Designing a minibinder against a putative enoyl-CoA hydratase

The starting design is an 87-residue minibinder that lays one strand alongside a strand of its target, a putative enoyl-CoA hydratase from Nocardiaceae. No binding measurements enter this account; every structure and effect is predicted.

Target sequence: MLDPIVQARNHNPFGNWDPMADYAMMSRFNRGFASLLHANKPTVAKIHGFCVAGGTDIALYCDQIVAADDTKIGYPPTRVWGVPAAGMWAHRLGDQRAKRLLLTGDCITGRQAADWGLAVESAPAEELDRRTEDLVERIARMPINQLMMVKLALNSALLAQGVANSTMVSTVFDGMSRHTREGYAFQLRSATVGFREAVRERDQPFGDHKSQQPQPGS

Starting binder sequence: GLLKEVDVRDVELVSELPDLDEDFKVYLKELGRFALKTGSKDEVIVRVYDNLIVISMESKDRESNLFEAFMHAVESGLFEVDFEKDR

The binder's third strand pairs through Ile53, Ile55, Met57 and Ser59 with the target backbone from Pro42 to Phe50. Just before it, binder Leu52 rests on target Pro42, Val136 and Ile139. The binder's third helix sets Phe67, Phe70 and Met71 against the target helix that carries Phe29, Phe33 and Leu36, and salt bridges dot the edges. Each trial is compared with the baseline, the best design so far.

Trial 1. What mutating Glu63 to Gly does to predicted binding is leave it about as it is. The glutamate, in the loop after the third strand, forms a salt bridge with target Arg196, whereas glycine only grazes target Phe195. The bridge seems dispensable, as ion pairs near solvent often are. The baseline stands.

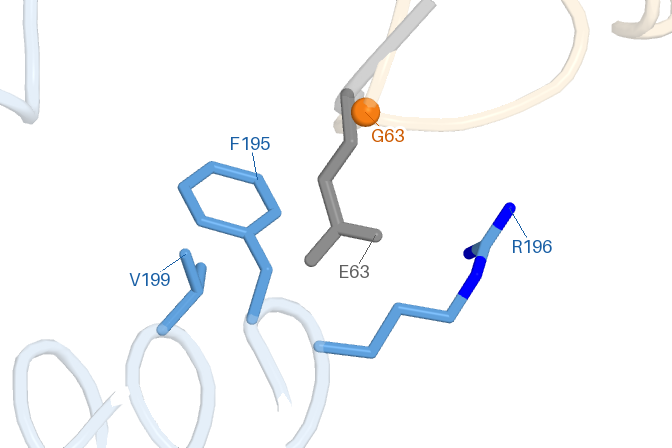
Glu63 to Gly, with the old side chain gray, the new one orange, and target Phe195, Arg196 and Val199 blue. Each close-up shows one of several predicted models, with close polar atoms joined by dashes; the discussion ignores those that don't recur across predictions.

Trial 2. With Asp23 mutated to Glu, the design is predicted to be a better binder than the baseline. Neither residue, in the second helix, makes steady contact with the target. Elsewhere, binder Leu2 settles on target Arg141 and Leu3 on target Val136 and Ala140, while binder Tyr27 and Asn51 give up some contacts. Glutamate favors helices more than aspartate does, so the benefit may be indirect, but the contacts do not establish a cause. This variant becomes the baseline.

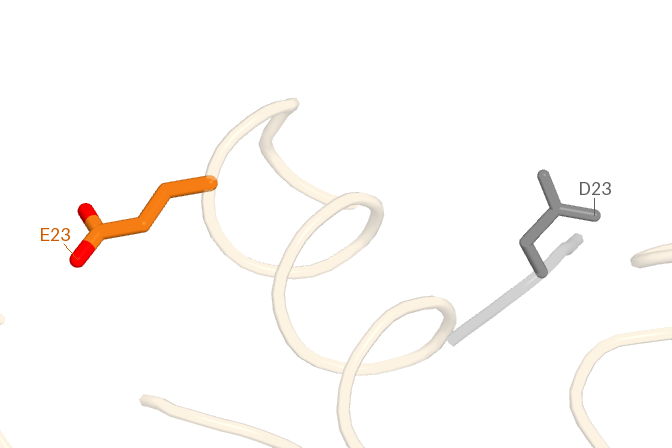
Asp23 to Glu, with the old binder laid onto the new pose and no target residue near enough to draw.

Trial 3. Mutating Glu58 to Ile brings essentially no change in computed affinity. Glutamate in the third strand lies against target His48, which isoleucine scarcely reaches. Isoleucine suits a strand, and the backbone pairing on either side probably matters more than this side-chain contact. The mutation is not kept.

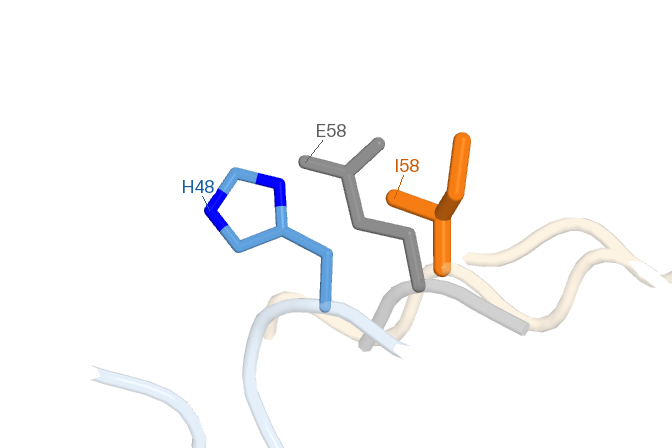
Glu58 to Ile, beside target His48.

Trial 4. Three loop mutations are combined: Leu52 to Ile, Phe79 to Leu and Asp86 to Pro. Next to the baseline, the variant is predicted to bind about equally well. Ile52 retains the hydrophobic contacts with target Pro42, Val136 and Ile139 and adds Val44. Leu79 has a looser hold on target Leu36 than phenylalanine has, and Pro86 brushes target Ile144 and Asn145. Small gains and losses may cancel, and none of the three is kept.

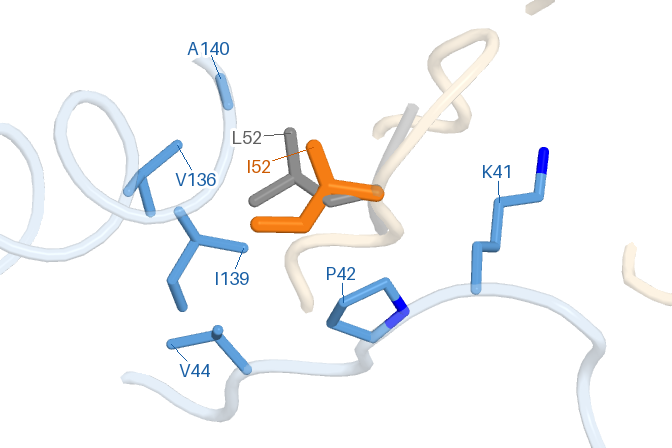
Leu52 to Ile, among target Lys41, Pro42, Val44, Val136, Ile139 and Ala140.

Trial 5. The Glu75 to Gln mutation is classed as affinity-preserving in the prediction. Removing this charge from the third helix reduces a salt bridge with target Arg28 to a glancing contact. This ion pair, too, appears to contribute little. Glu75 stays.

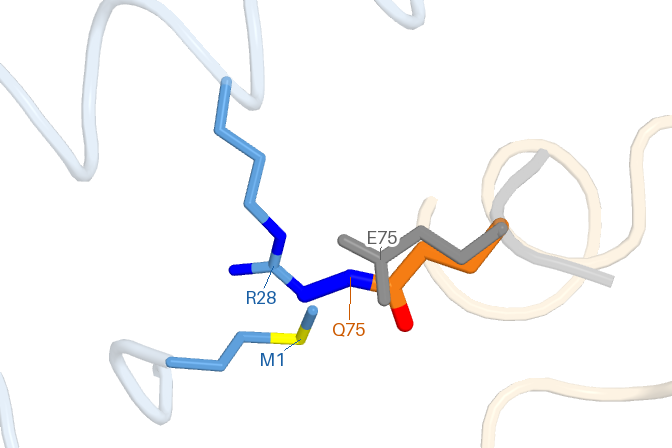
Glu75 to Gln, with target Met1 and Arg28.

Trial 6. Changing Asp86 to Trp leaves modelled binding much as it is. In the baseline, this aspartate near the binder's end has no lasting target contact. Tryptophan gains a hydrogen bond to target Lys41 involving the backbone, but its ring finds no surface to cover, which may be why the extra bulk earns nothing. The baseline is unchanged.

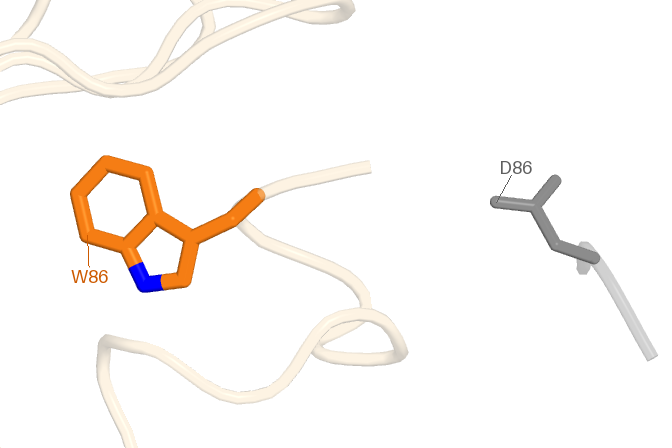
Asp86 to Trp, with the old binder laid onto the new pose and no target residue near enough to draw.

Trial 7. A variant with Leu2 to Glu, Leu3 to Phe and Leu52 to Pro is predicted to be a far worse binder than the baseline. The three leucines cover neighboring target residues: Leu2 meets Arg141, Leu3 meets Val136 and Ala140, and Leu52 meets Pro42, Val136 and Ile139. The variant cannot be placed reliably on the target, so its contacts are unknown. Proline could distort the entry to the pairing strand, but the other two mutations may share the blame. All are discarded.

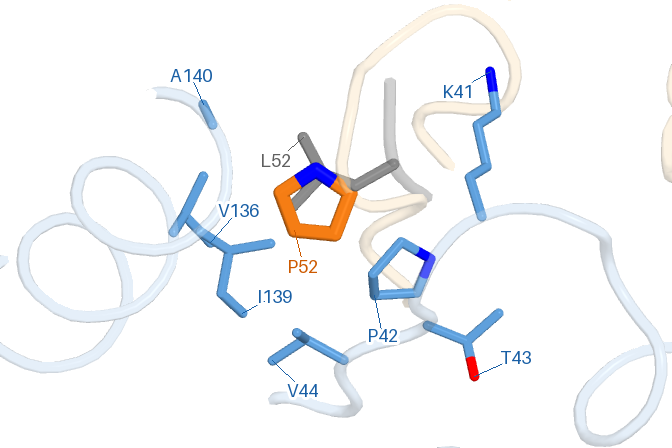
Leu52 to Pro, with target Lys41, Pro42, Thr43, Val44, Val136, Ile139 and Ala140.

Trial 8. Glu58 to Pro, Ser59 to Asn and Asp86 to Glu together give a loss in computed affinity. Pro58 still rests on target His48, but Asn59 lacks the backbone hydrogen bonds that serine makes with target His48 and Phe50, and the binder shifts. Position 86 stays clear of the target. Proline and asparagine both form strands poorly, so fraying of the paired strand is a plausible cause, though no mutation is isolated. The baseline is retained.

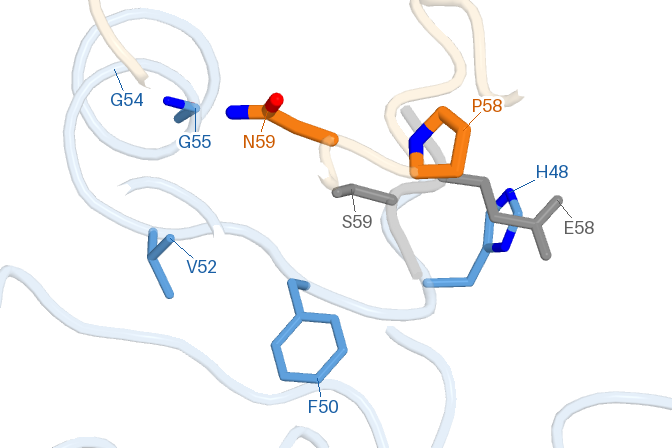
Ser59 to Asn and Glu58 to Pro, with target His48, Phe50, Val52, Gly54 and Gly55.

Trial 9. Ser56 is mutated to Asp, and next to the baseline the variant is predicted to bind worse. Serine, midway along the third strand, only skims target Lys46, whereas aspartate forms a salt bridge with it. The binder also moves, and its Leu2 and Leu3 lose their contacts. The cost of partly burying a carboxylate, or of placing one in this strand, may exceed what the bridge returns. Ser56 stays.

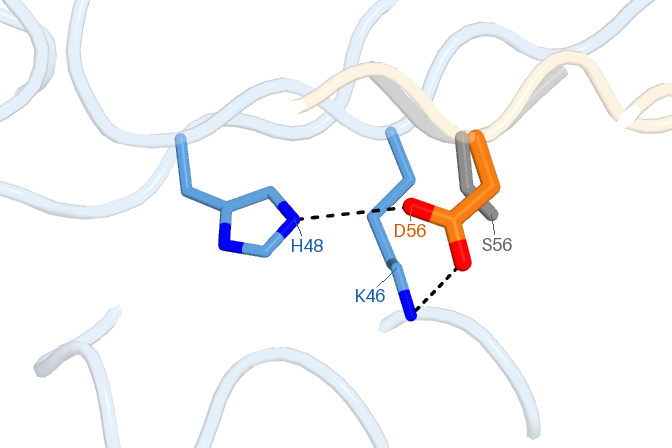
Ser56 to Asp, beside target Lys46 and His48.

Trial 10. The combination of Lys60 to Phe, Glu63 to Lys and Phe79 to Arg is classed as roughly affinity-preserving by the calculation. Lys60 hardly meets target Phe50, but in a shifted pose Phe60 extends the backbone pairing to target Phe50 and Val52 and covers target Gly54, Gly55 and Ile58. Meanwhile Lys63 forfeits the bridge to target Arg196, and Arg79 leaves target Leu36. The new contacts may merely offset those lost, and the set is not carried forward.

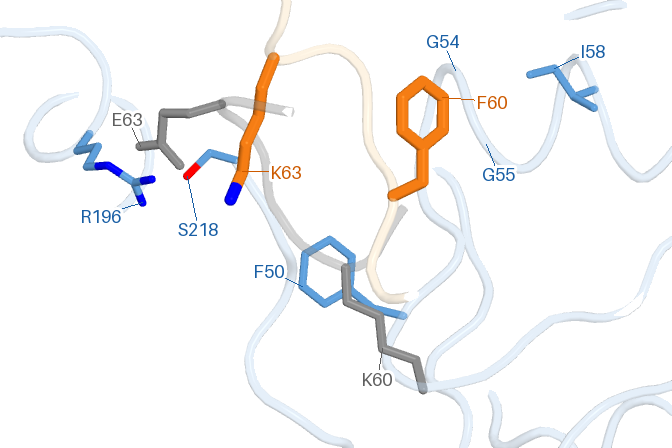
Glu63 to Lys and Lys60 to Phe, with the old binder laid onto the new pose, near target Phe50, Gly54, Gly55, Ile58, Arg196 and Ser218.

Trial 11. What Ser56 to Glu, Glu58 to Asp and Phe83 to Trp jointly do to predicted binding is weaken it. Glu56 forms a salt bridge with target Lys46, the shorter Asp58 draws back from target His48, and the binder shifts. Trp83 touches the same target residues as phenylalanine, Asn40 and Met148. The echo of trial 9 suggests that an acid at position 56 is unfavorable, although the other mutations may contribute. None is kept.

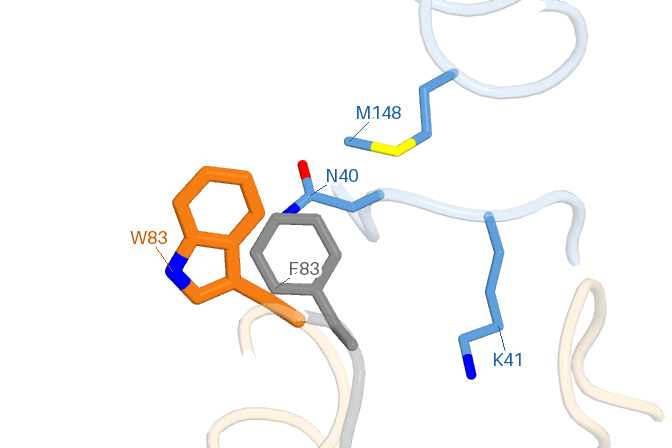
Phe83 to Trp, with target Asn40, Lys41 and Met148.

Trial 12. With Glu16 to Met, Phe79 to Leu and Arg87 to Phe, the design is expected to be about as good a binder as the baseline. The pose changes, and Leu79 meets target Gly32 in place of Leu36. Met16, in the first helix, loses a faint contact with target Arg28, and Phe87 loses arginine's contact with target Ile144. These peripheral contacts seem expendable, and the new hydrophobic groups at 16 and 87 find no partner. The baseline stands.

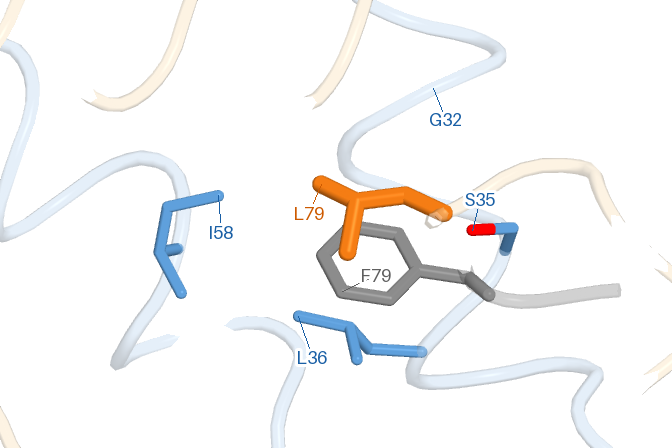
Phe79 to Leu, with the old binder laid onto the new pose, near target Gly32, Ser35, Leu36 and Ile58.

Trial 13. Glu16 to Val, Arg62 to Phe and Phe70 to Leu produce a drop in modelled affinity. Arg62 lies on target Phe50 and forms salt bridges with target Asp203 and Asp208; in the shifted complex, phenylalanine meets only target Gly54. Leu70 keeps target Phe33 and Ile58 but no longer reaches Leu36, and Val16 is out of contact. Lost charge pairing, thinner hydrophobic packing or both could be responsible. The variant is set aside.

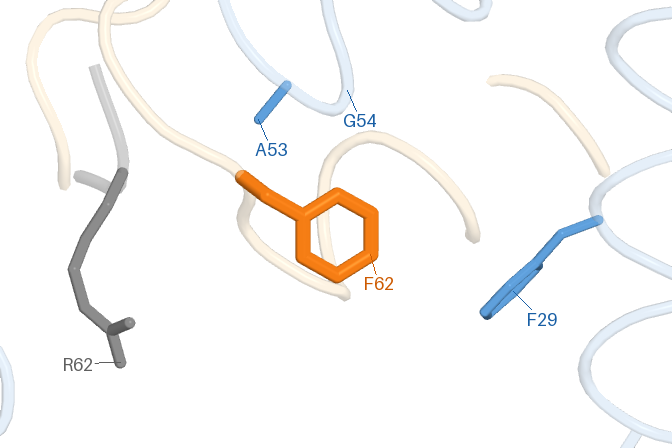
Arg62 to Phe, with the old binder laid onto the new pose, near target Phe29, Ala53 and Gly54.

Trial 14. This variant carries Asp61 to Asn, Glu75 to Lys and Phe83 to Tyr, and it is predicted to bind about as well as the baseline. Asn61 replaces a salt bridge to target Arg196 with a hydrogen bond, Lys75 puts a like charge near target Arg28, and Tyr83 lets go of target Asn40 and Met148. Tolerance of even a charge reversal again suggests that these edge contacts count for little in this pose. The mutations are not kept.

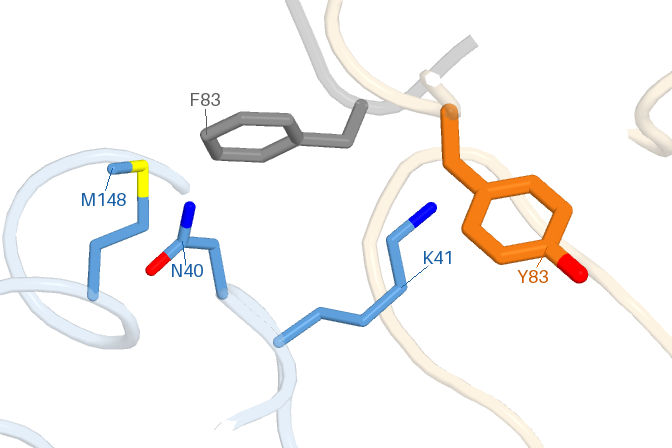
Phe83 to Tyr, with target Asn40, Lys41 and Met148.

Trial 15. The set of His72 to Phe, Leu78 to Glu and Phe83 to Trp is classed as strongly affinity-enhancing in the prediction. His72, in the third helix, has no steady partner, but the binder repositions and Phe72 nestles among target Trp81, Phe186, Gln187, Ser190 and Phe195. Trp83 moves from target Asn40 and Met148 to Arg28 and Phe29, while position 78 remains off the interface. Binder Leu2 and Leu3 lose their contacts here too, so that loss alone is unlikely to explain earlier setbacks. Filling an aromatic pocket is an attractive explanation, especially as Trp83 brings no new contacts in trial 11, but no variant isolates Phe72. All three mutations are kept.

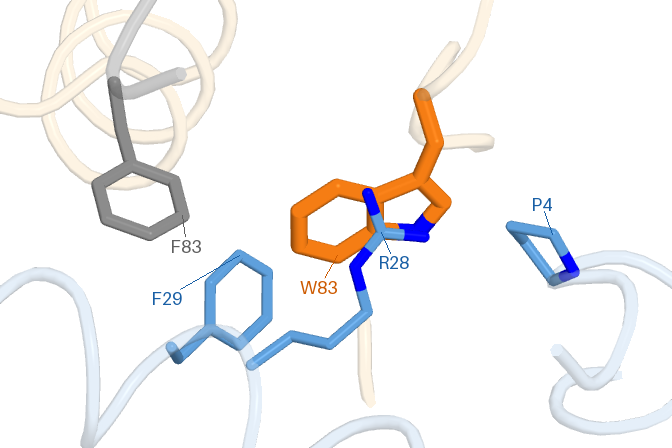
Phe83 to Trp, with the old binder laid onto the new pose, near target Pro4, Arg28 and Phe29.

The best design overall is that of trial 15, which carries Glu23, Phe72, Glu78 and Trp83. It is predicted to bind far better than the starting design, and its interface is modelled with confidence.

Final binder sequence: GLLKEVDVRDVELVSELPDLDEEFKVYLKELGRFALKTGSKDEVIVRVYDNLIVISMESKDRESNLFEAFMFAVESGEFEVDWEKDR

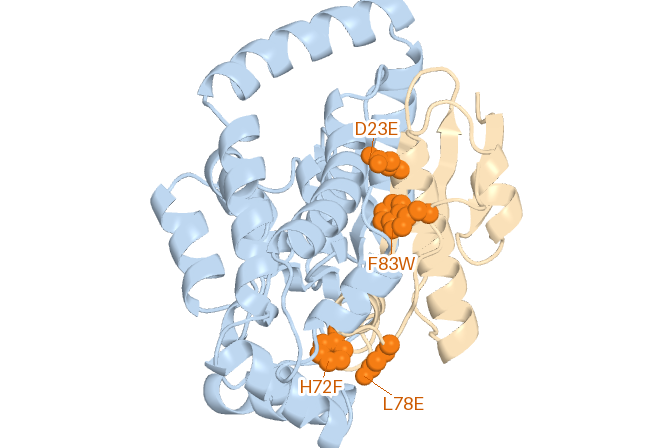
The final complex, with the target pale blue, the binder pale orange and the side chains that differ from the start as orange spheres.

The predictions favor a binder whose strand, from Ile53 to Ser59, pairs without interruption along target Pro42 to Phe50. They favor an aliphatic side chain at binder position 52, against target Val136 and Ile139, and a small neutral one such as serine at 56. In the best pose, binder Phe72 occupies the aromatic pocket around target Trp81, Phe186 and Phe195, while binder Phe24, Tyr27 and Trp83 cover the target helix from Arg28 to Leu36. Charges complement this core: binder Glu23 now pairs with target Arg28 and Arg31, and binder Arg62 with target Asp203.

The predictions argue against acids at binder position 56 and, less certainly because the mutations come in groups, against proline at 52 or 58 and against replacing Arg62 and Phe70 together. They show no reward for large hydrophobic side chains that have no target surface to cover, and they give no reason to assume that an added salt bridge improves a design.